Researcher: How does a binder grip a site where acidic side chains lie beside a small nonpolar patch? The target is an arsenate reductase-like protein from Bacteroidota, and the design is a 94-residue minibinder.

Target sequence: MKRIYYLSTCSTCTRILKLISTEDTELIDLKKQNISPEDLDLMKTYSGNYESLFNKRAQKYKSLTDDEKPVNDGDYRSLILKEYTFLKRPAAIIEDKVIVGNNTAAIDSFIKEFGSKN

Starting binder: SNSLGEREKKEFKALKKEARELLEQNVGRIRKEIRKIAAAGGNKAAEERVERIKGEQQEIVKIFQALREKEPTKENIRKAKQIVRDLRELKKKV

Computed backbone of the complex, before any changes:
């Protein structure tokens, strides 16, 4: 199974997608459809926790009050399901691996696992 | 071009594929069980049972992830078969 959640208004996301082969890959635009609970829980199963999937750079995270802030891993899950900007992007499931984010290490992993588009 | 090595590679790959499929099925079944418990008004004992099942699966996932990049030795194939059996048994608990 190969699935990528991306954000169509994010130039870094679209640039990454242009670098890799997306044959047999389901591409889901977060603007149209947030990550499903099924996929988020599958990502957590492979990553080990929801916190590693969570985008702490999101403006809405910085705006949370003290009693809205996550205090356990389940809180991160709840926040991601309510607000798509809390998911790191791009976010991929490929077989039993999860790749999230757009830093150099994430980009290298996307190219390694999906292959170069060429 | 060791044909015996190719058979082990094929078997090991198939076992890993089956393990991934079972993991995906179990995540879906656990979610459905959580929704059933919530729809029935909640139940602390049922919720605790589901949490134990989730923890058991997480431990199997750790073992599987440690194995996935290893060579298809007789020992690693035996471990992959055990992972598949453990995931099938966990599926029955859900």

Modeller: It has to cover nonpolar surface while leaving charged groups with partners or water. Every structure and outcome here is computed, judged at a predicted interface rather than measured. Residues are the binder's unless I assign them to the target.

Researcher: What does A40S do?

Modeller: Computed binding is essentially unchanged. Neither alanine nor serine at this helix 1 position keeps contact with the target, so the starting design stays.

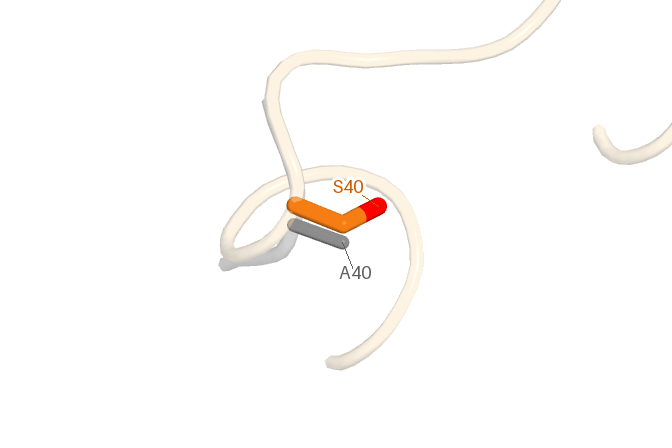
A40S, with the old side chain gray and the new one orange; target residues, blue in close-ups, are too distant to appear. The close-ups each come from a single predicted structure, whose polar contacts are dashed; the discussion ignores those that don't recur across predictions.

Researcher: And R31K/Q58F/F64D?

Modeller: This variant scores below the start and is dropped. Originally, R31 in helix 1 forms salt bridges with target E38 and D41. In helix 2, Q58 grazes the target and F64 rests against target D96. An aspartate there might repel D96, but the variant cannot be placed reliably.

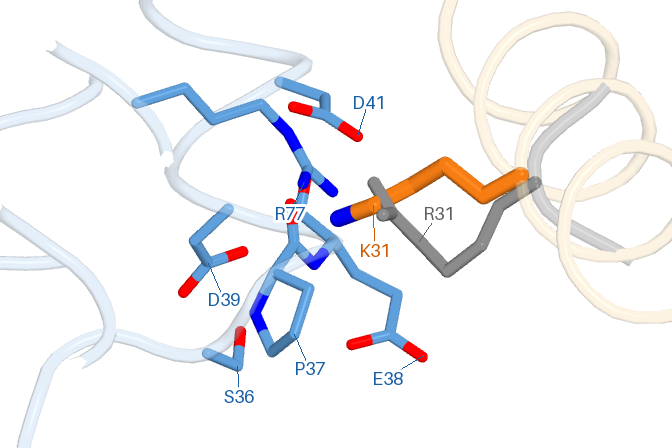
R31K overlaid on the earlier pose, near target P37, E38, D41 and R77.

Researcher: What about E24R/R31L/R68E?

Modeller: It is a poorer predicted binder, so the start stands. E24 normally touches target L42, while R68 in helix 2 pairs with target D96. Reversing that charge while removing the R31 salt bridges plausibly suits an acidic surface badly, though the new arrangement is uncertain.

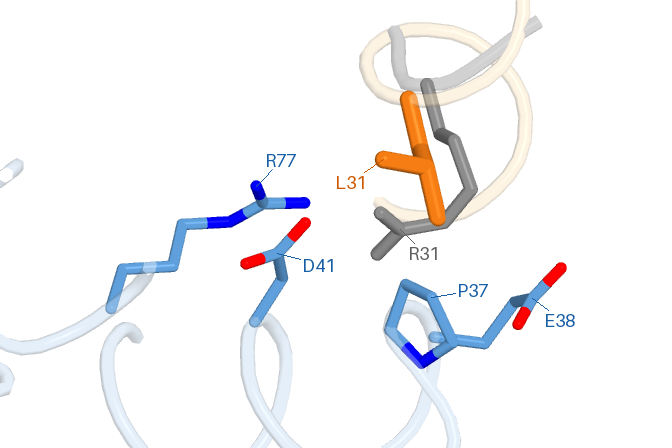
R31L overlaid on the earlier pose, with target P37, E38, D41 and R77.

Researcher: How does F64L fare?

Modeller: Computed binding goes up sharply, making this the best design so far. Leucine only brushes target D96, but L23 and V61 now meet target Y46, and Q65 hydrogen-bonds to the target's D96 backbone. R68 loses its backbone hydrogen bond and packing there, and E69 loses its salt bridge to target K97. The smaller side chain may let the helices settle against the tyrosine.

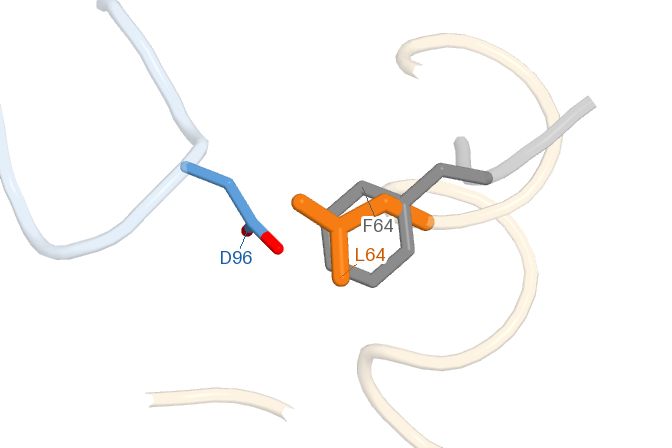
F64L beside target D96.

Researcher: With L64 in place, what does R20Y/R31L do?

Modeller: It is predicted to bind far more weakly and is set aside. It removes the helix 1 charges that pair R20 with target E95 and R31 with target E38 and D41. That may be costly, but there is no dependable structure to show what replaces them.

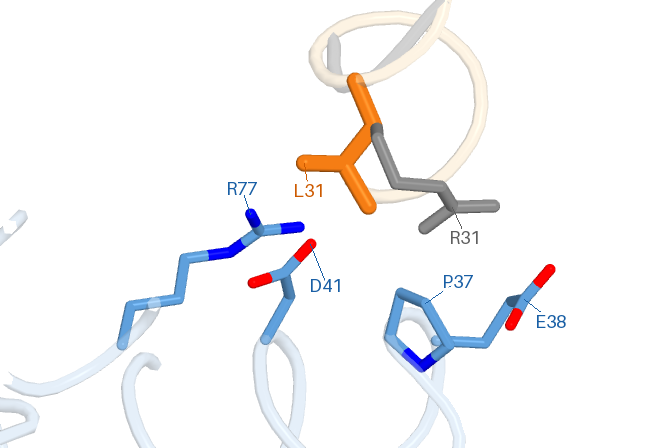
R31L superimposed on the earlier pose, among target P37, E38, D41 and R77.

Researcher: And V27I/R31M/E69R?

Modeller: It scores far below the F64L design, which stays. There, V27 in helix 1 lies against target D41 and T45, R31 holds its salt bridges, and loop residue E69 pairs with target K112 near target E113. The variant's placement is unresolved, so no single mutation can be blamed.

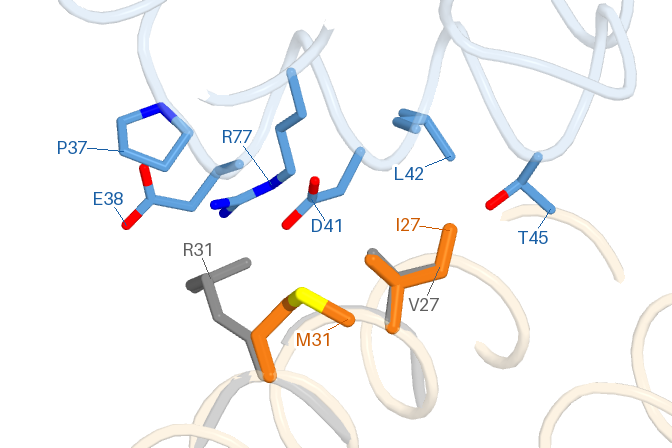
R31M and V27I overlaid on the earlier pose, with target E38, D41, L42 and T45.

Researcher: What happens with R20H/R31L/E69Q?

Modeller: This is a far better predicted binder and becomes the best design so far. H20 replaces the salt bridge to target E95 with hydrogen bonds to target E95 and D96. L31 lies against target P37 and E38, while R35 takes over pairing with E38. Q69 makes no lasting contact, giving up both the attraction to target K112 and the like charge near target E113. Elsewhere, E24 reaches target M1, V27 shifts from target T45 to L42, and R68 loses a hydrogen bond to the target's I94 backbone. Since R31L also appears in poorer variants, the credit belongs to the combination.

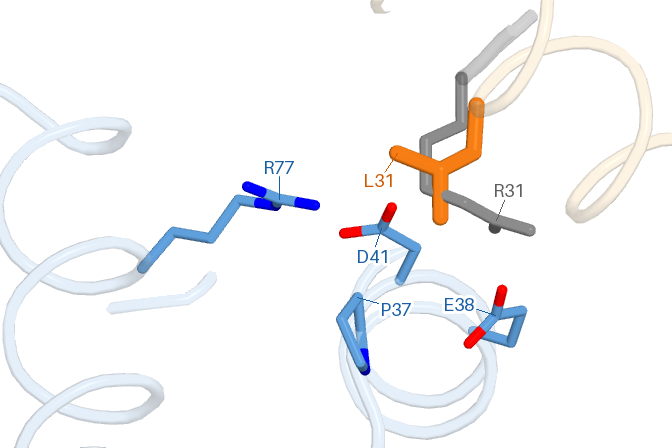
R31L with target P37, E38, D41 and R77.

Researcher: Building on that, what about L23V/I34E?

Modeller: The pair is predicted to stabilize the complex, and both helix 1 mutations carry forward. V23 keeps leucine's contact with target Y46. I34 has no lasting contact, whereas E34 sits near the like charge of target D41. These contacts do not explain the gain.

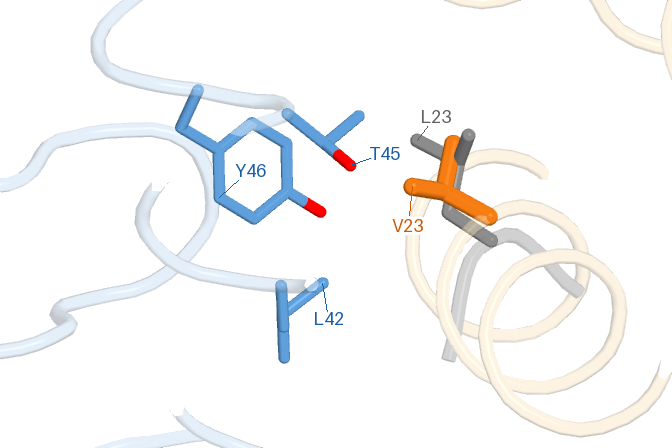
L23V with target L42, T45 and Y46.

Researcher: What does E24L do?

Modeller: Computed binding holds about level, so E24 stays. Glutamate lies against target M1 and L42, while leucine only skims L42. Extra hydrophobicity apparently offers little without a closer fit.

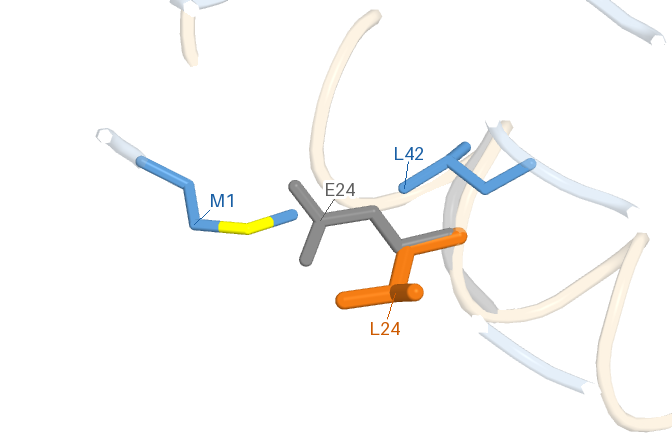
E24L beside target M1 and L42.

Researcher: And L31Y/V61F/L64Y?

Modeller: Computed binding goes down steeply, and the variant is discarded. Aromatic rings replace L31 at target P37 and E38, V61 at target T45 and Y46, and L64 near target D96. Crowding is a reasonable guess, although no trustworthy pose emerges.

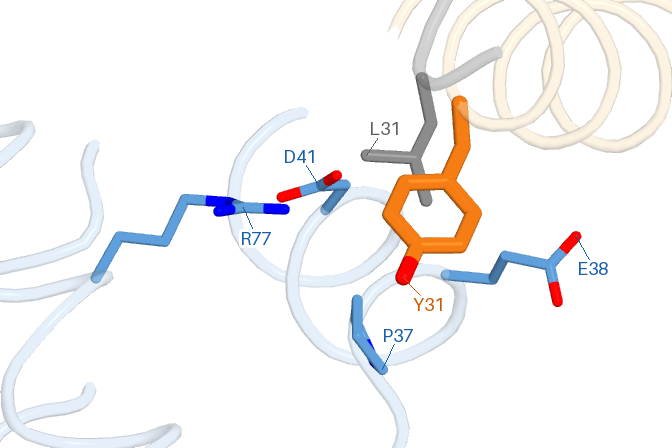
L31Y with target P37, E38, D41 and R77.

Researcher: How about L31H alone?

Modeller: It is predicted to bind more weakly, so leucine remains. Histidine still touches target P37 but loses target E38. The polar ring probably fits the proline and the carbon stretch of the glutamate less well than leucine does.

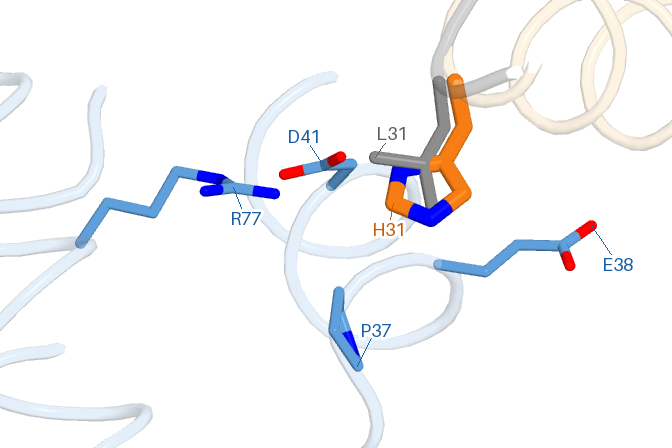
L31H with target P37, E38, D41 and R77.

Researcher: What comes of Q58W/V61W/L64R?

Modeller: It is predicted to destabilize the complex greatly and is not kept. The binder adopts a different pose. Position 58 leaves the edge of target K44, T45 and G48 for target K60, L64, L79 and F86. Position 61 leaves target T45 and Y46 for target L64 and L79, and the binder's R64 has no steady partner. The tryptophans may be too large for the original site.

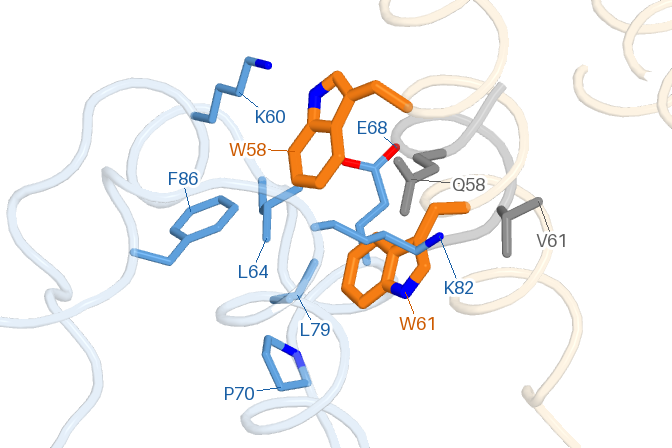
Q58W and V61W, with the old binder laid onto the new pose, near target K60, L64, L79 and F86.

Researcher: And Q57M/E75K?

Modeller: It scores about level with the best design so far, which is retained. In helix 2, M57 makes fuller contact with target T45 than glutamine does. Position 75 in helix 3 has no lasting target contact with either charge.

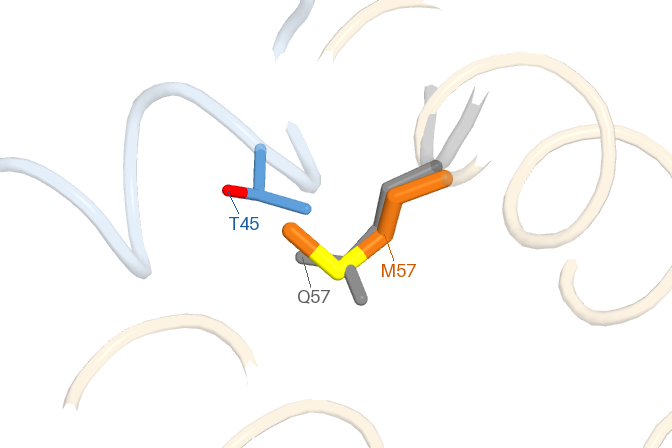
Q57M beside target T45.

Researcher: What about H20R?

Modeller: Predicted binding hardly moves, and H20 stays. Arginine trades the hydrogen bonds to target E95 and D96 for a salt bridge to E95, and Q58 settles against target G48. Either polar partner seems to serve, suggesting that histidine alone does not account for the R20H/R31L/E69Q gain.

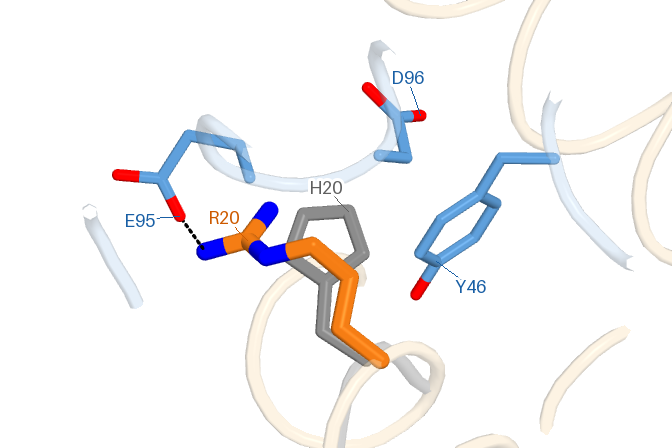
H20R with target Y46, E95 and D96.

Researcher: And Q57M by itself?

Modeller: It is a comparable predicted binder and is not adopted. Methionine again closes onto target T45, and Q65 gains packing against target Y46. Added contact need not improve a prediction.

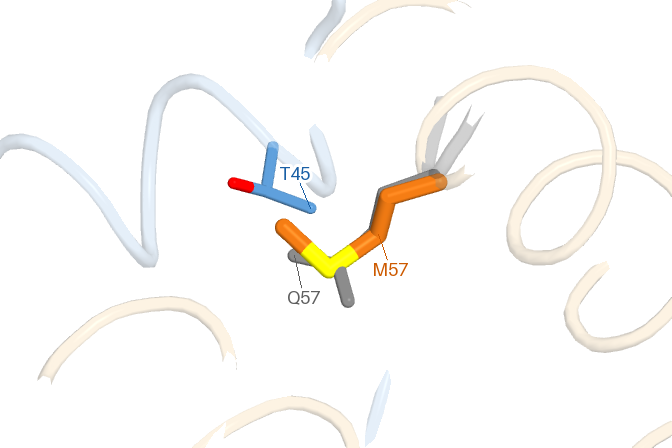
Q57M next to target T45.

Researcher: How does E24F/V27L/Q65N fare?

Modeller: It is a far poorer predicted binder and is dropped. E24 and V27, which share target L42, both grow larger. Q65, which hydrogen-bonds to the target backbone at Y46 and D96, becomes shorter. Crowding or lost reach could be responsible, but the pose is too uncertain to tell.

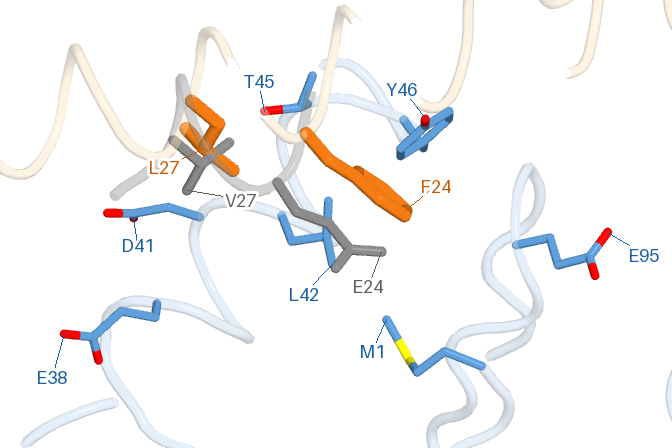
E24F and V27L with target M1, D41, L42, T45 and Y46.

Researcher: What does S3N/R49K/I63K do?

Modeller: Computed binding stays about the same, so none is kept. Position 3 in a loop and positions 49 and 63 in helix 2 make no sustained target contact before or after.

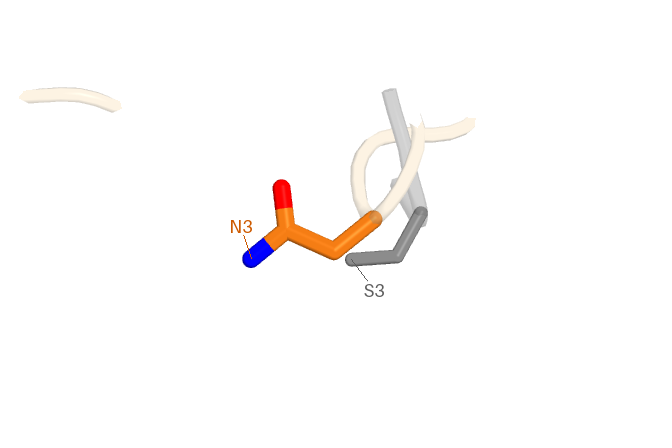
S3N, with no target residue near enough to draw.

Researcher: Which design comes out best overall?

Modeller: The one carrying R20H/L23V/R31L/I34E/F64L/E69Q. It is predicted to bind far more tightly than the start, with a confidently modelled interface.

Final binder: SNSLGEREKKEFKALKKEAHELVEQNVGRILKEERKIAAAGGNKAAEERVERIKGEQQEIVKILQALRQKEPTKENIRKAKQIVRDLRELKKKV

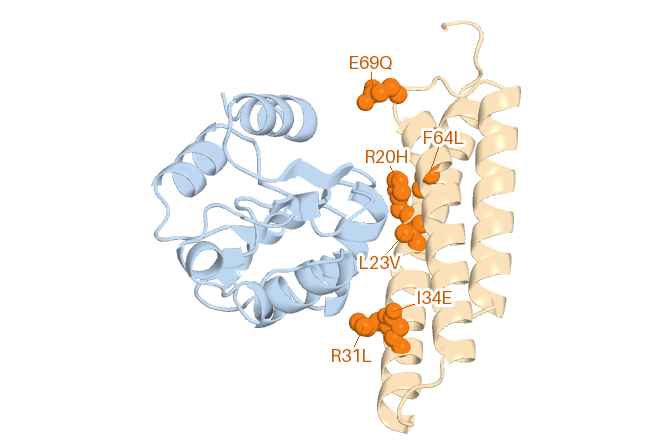
The final complex, with the target pale blue, the binder pale orange and side chains that differ from the start as orange spheres.

Researcher: So what does this target want from a binder?

Modeller: The predictions favor modest aliphatic side chains across the target's helical patch: V23 and V61 at target Y46, V27 at target D41 and L42, and L31 at target P37 and E38. Single mutations support leucine over histidine at 31 and, strongly, over phenylalanine at 64.

Around these, they favor polar partners: histidine or arginine at 20 for target E95 and D96, R35 for target E38, R68 for target D96 and E113, and Q65 for the target backbone. The case for R35, R68 and Q65 rests mainly on their contacts.

Extra hydrophobicity at 24 or 57 brings no predicted benefit. Combinations that put aromatics at 58 or 61, enlarge 27, or place acids at 64 or 68 all fare worse, so they are best avoided, although their individual effects remain unseparated.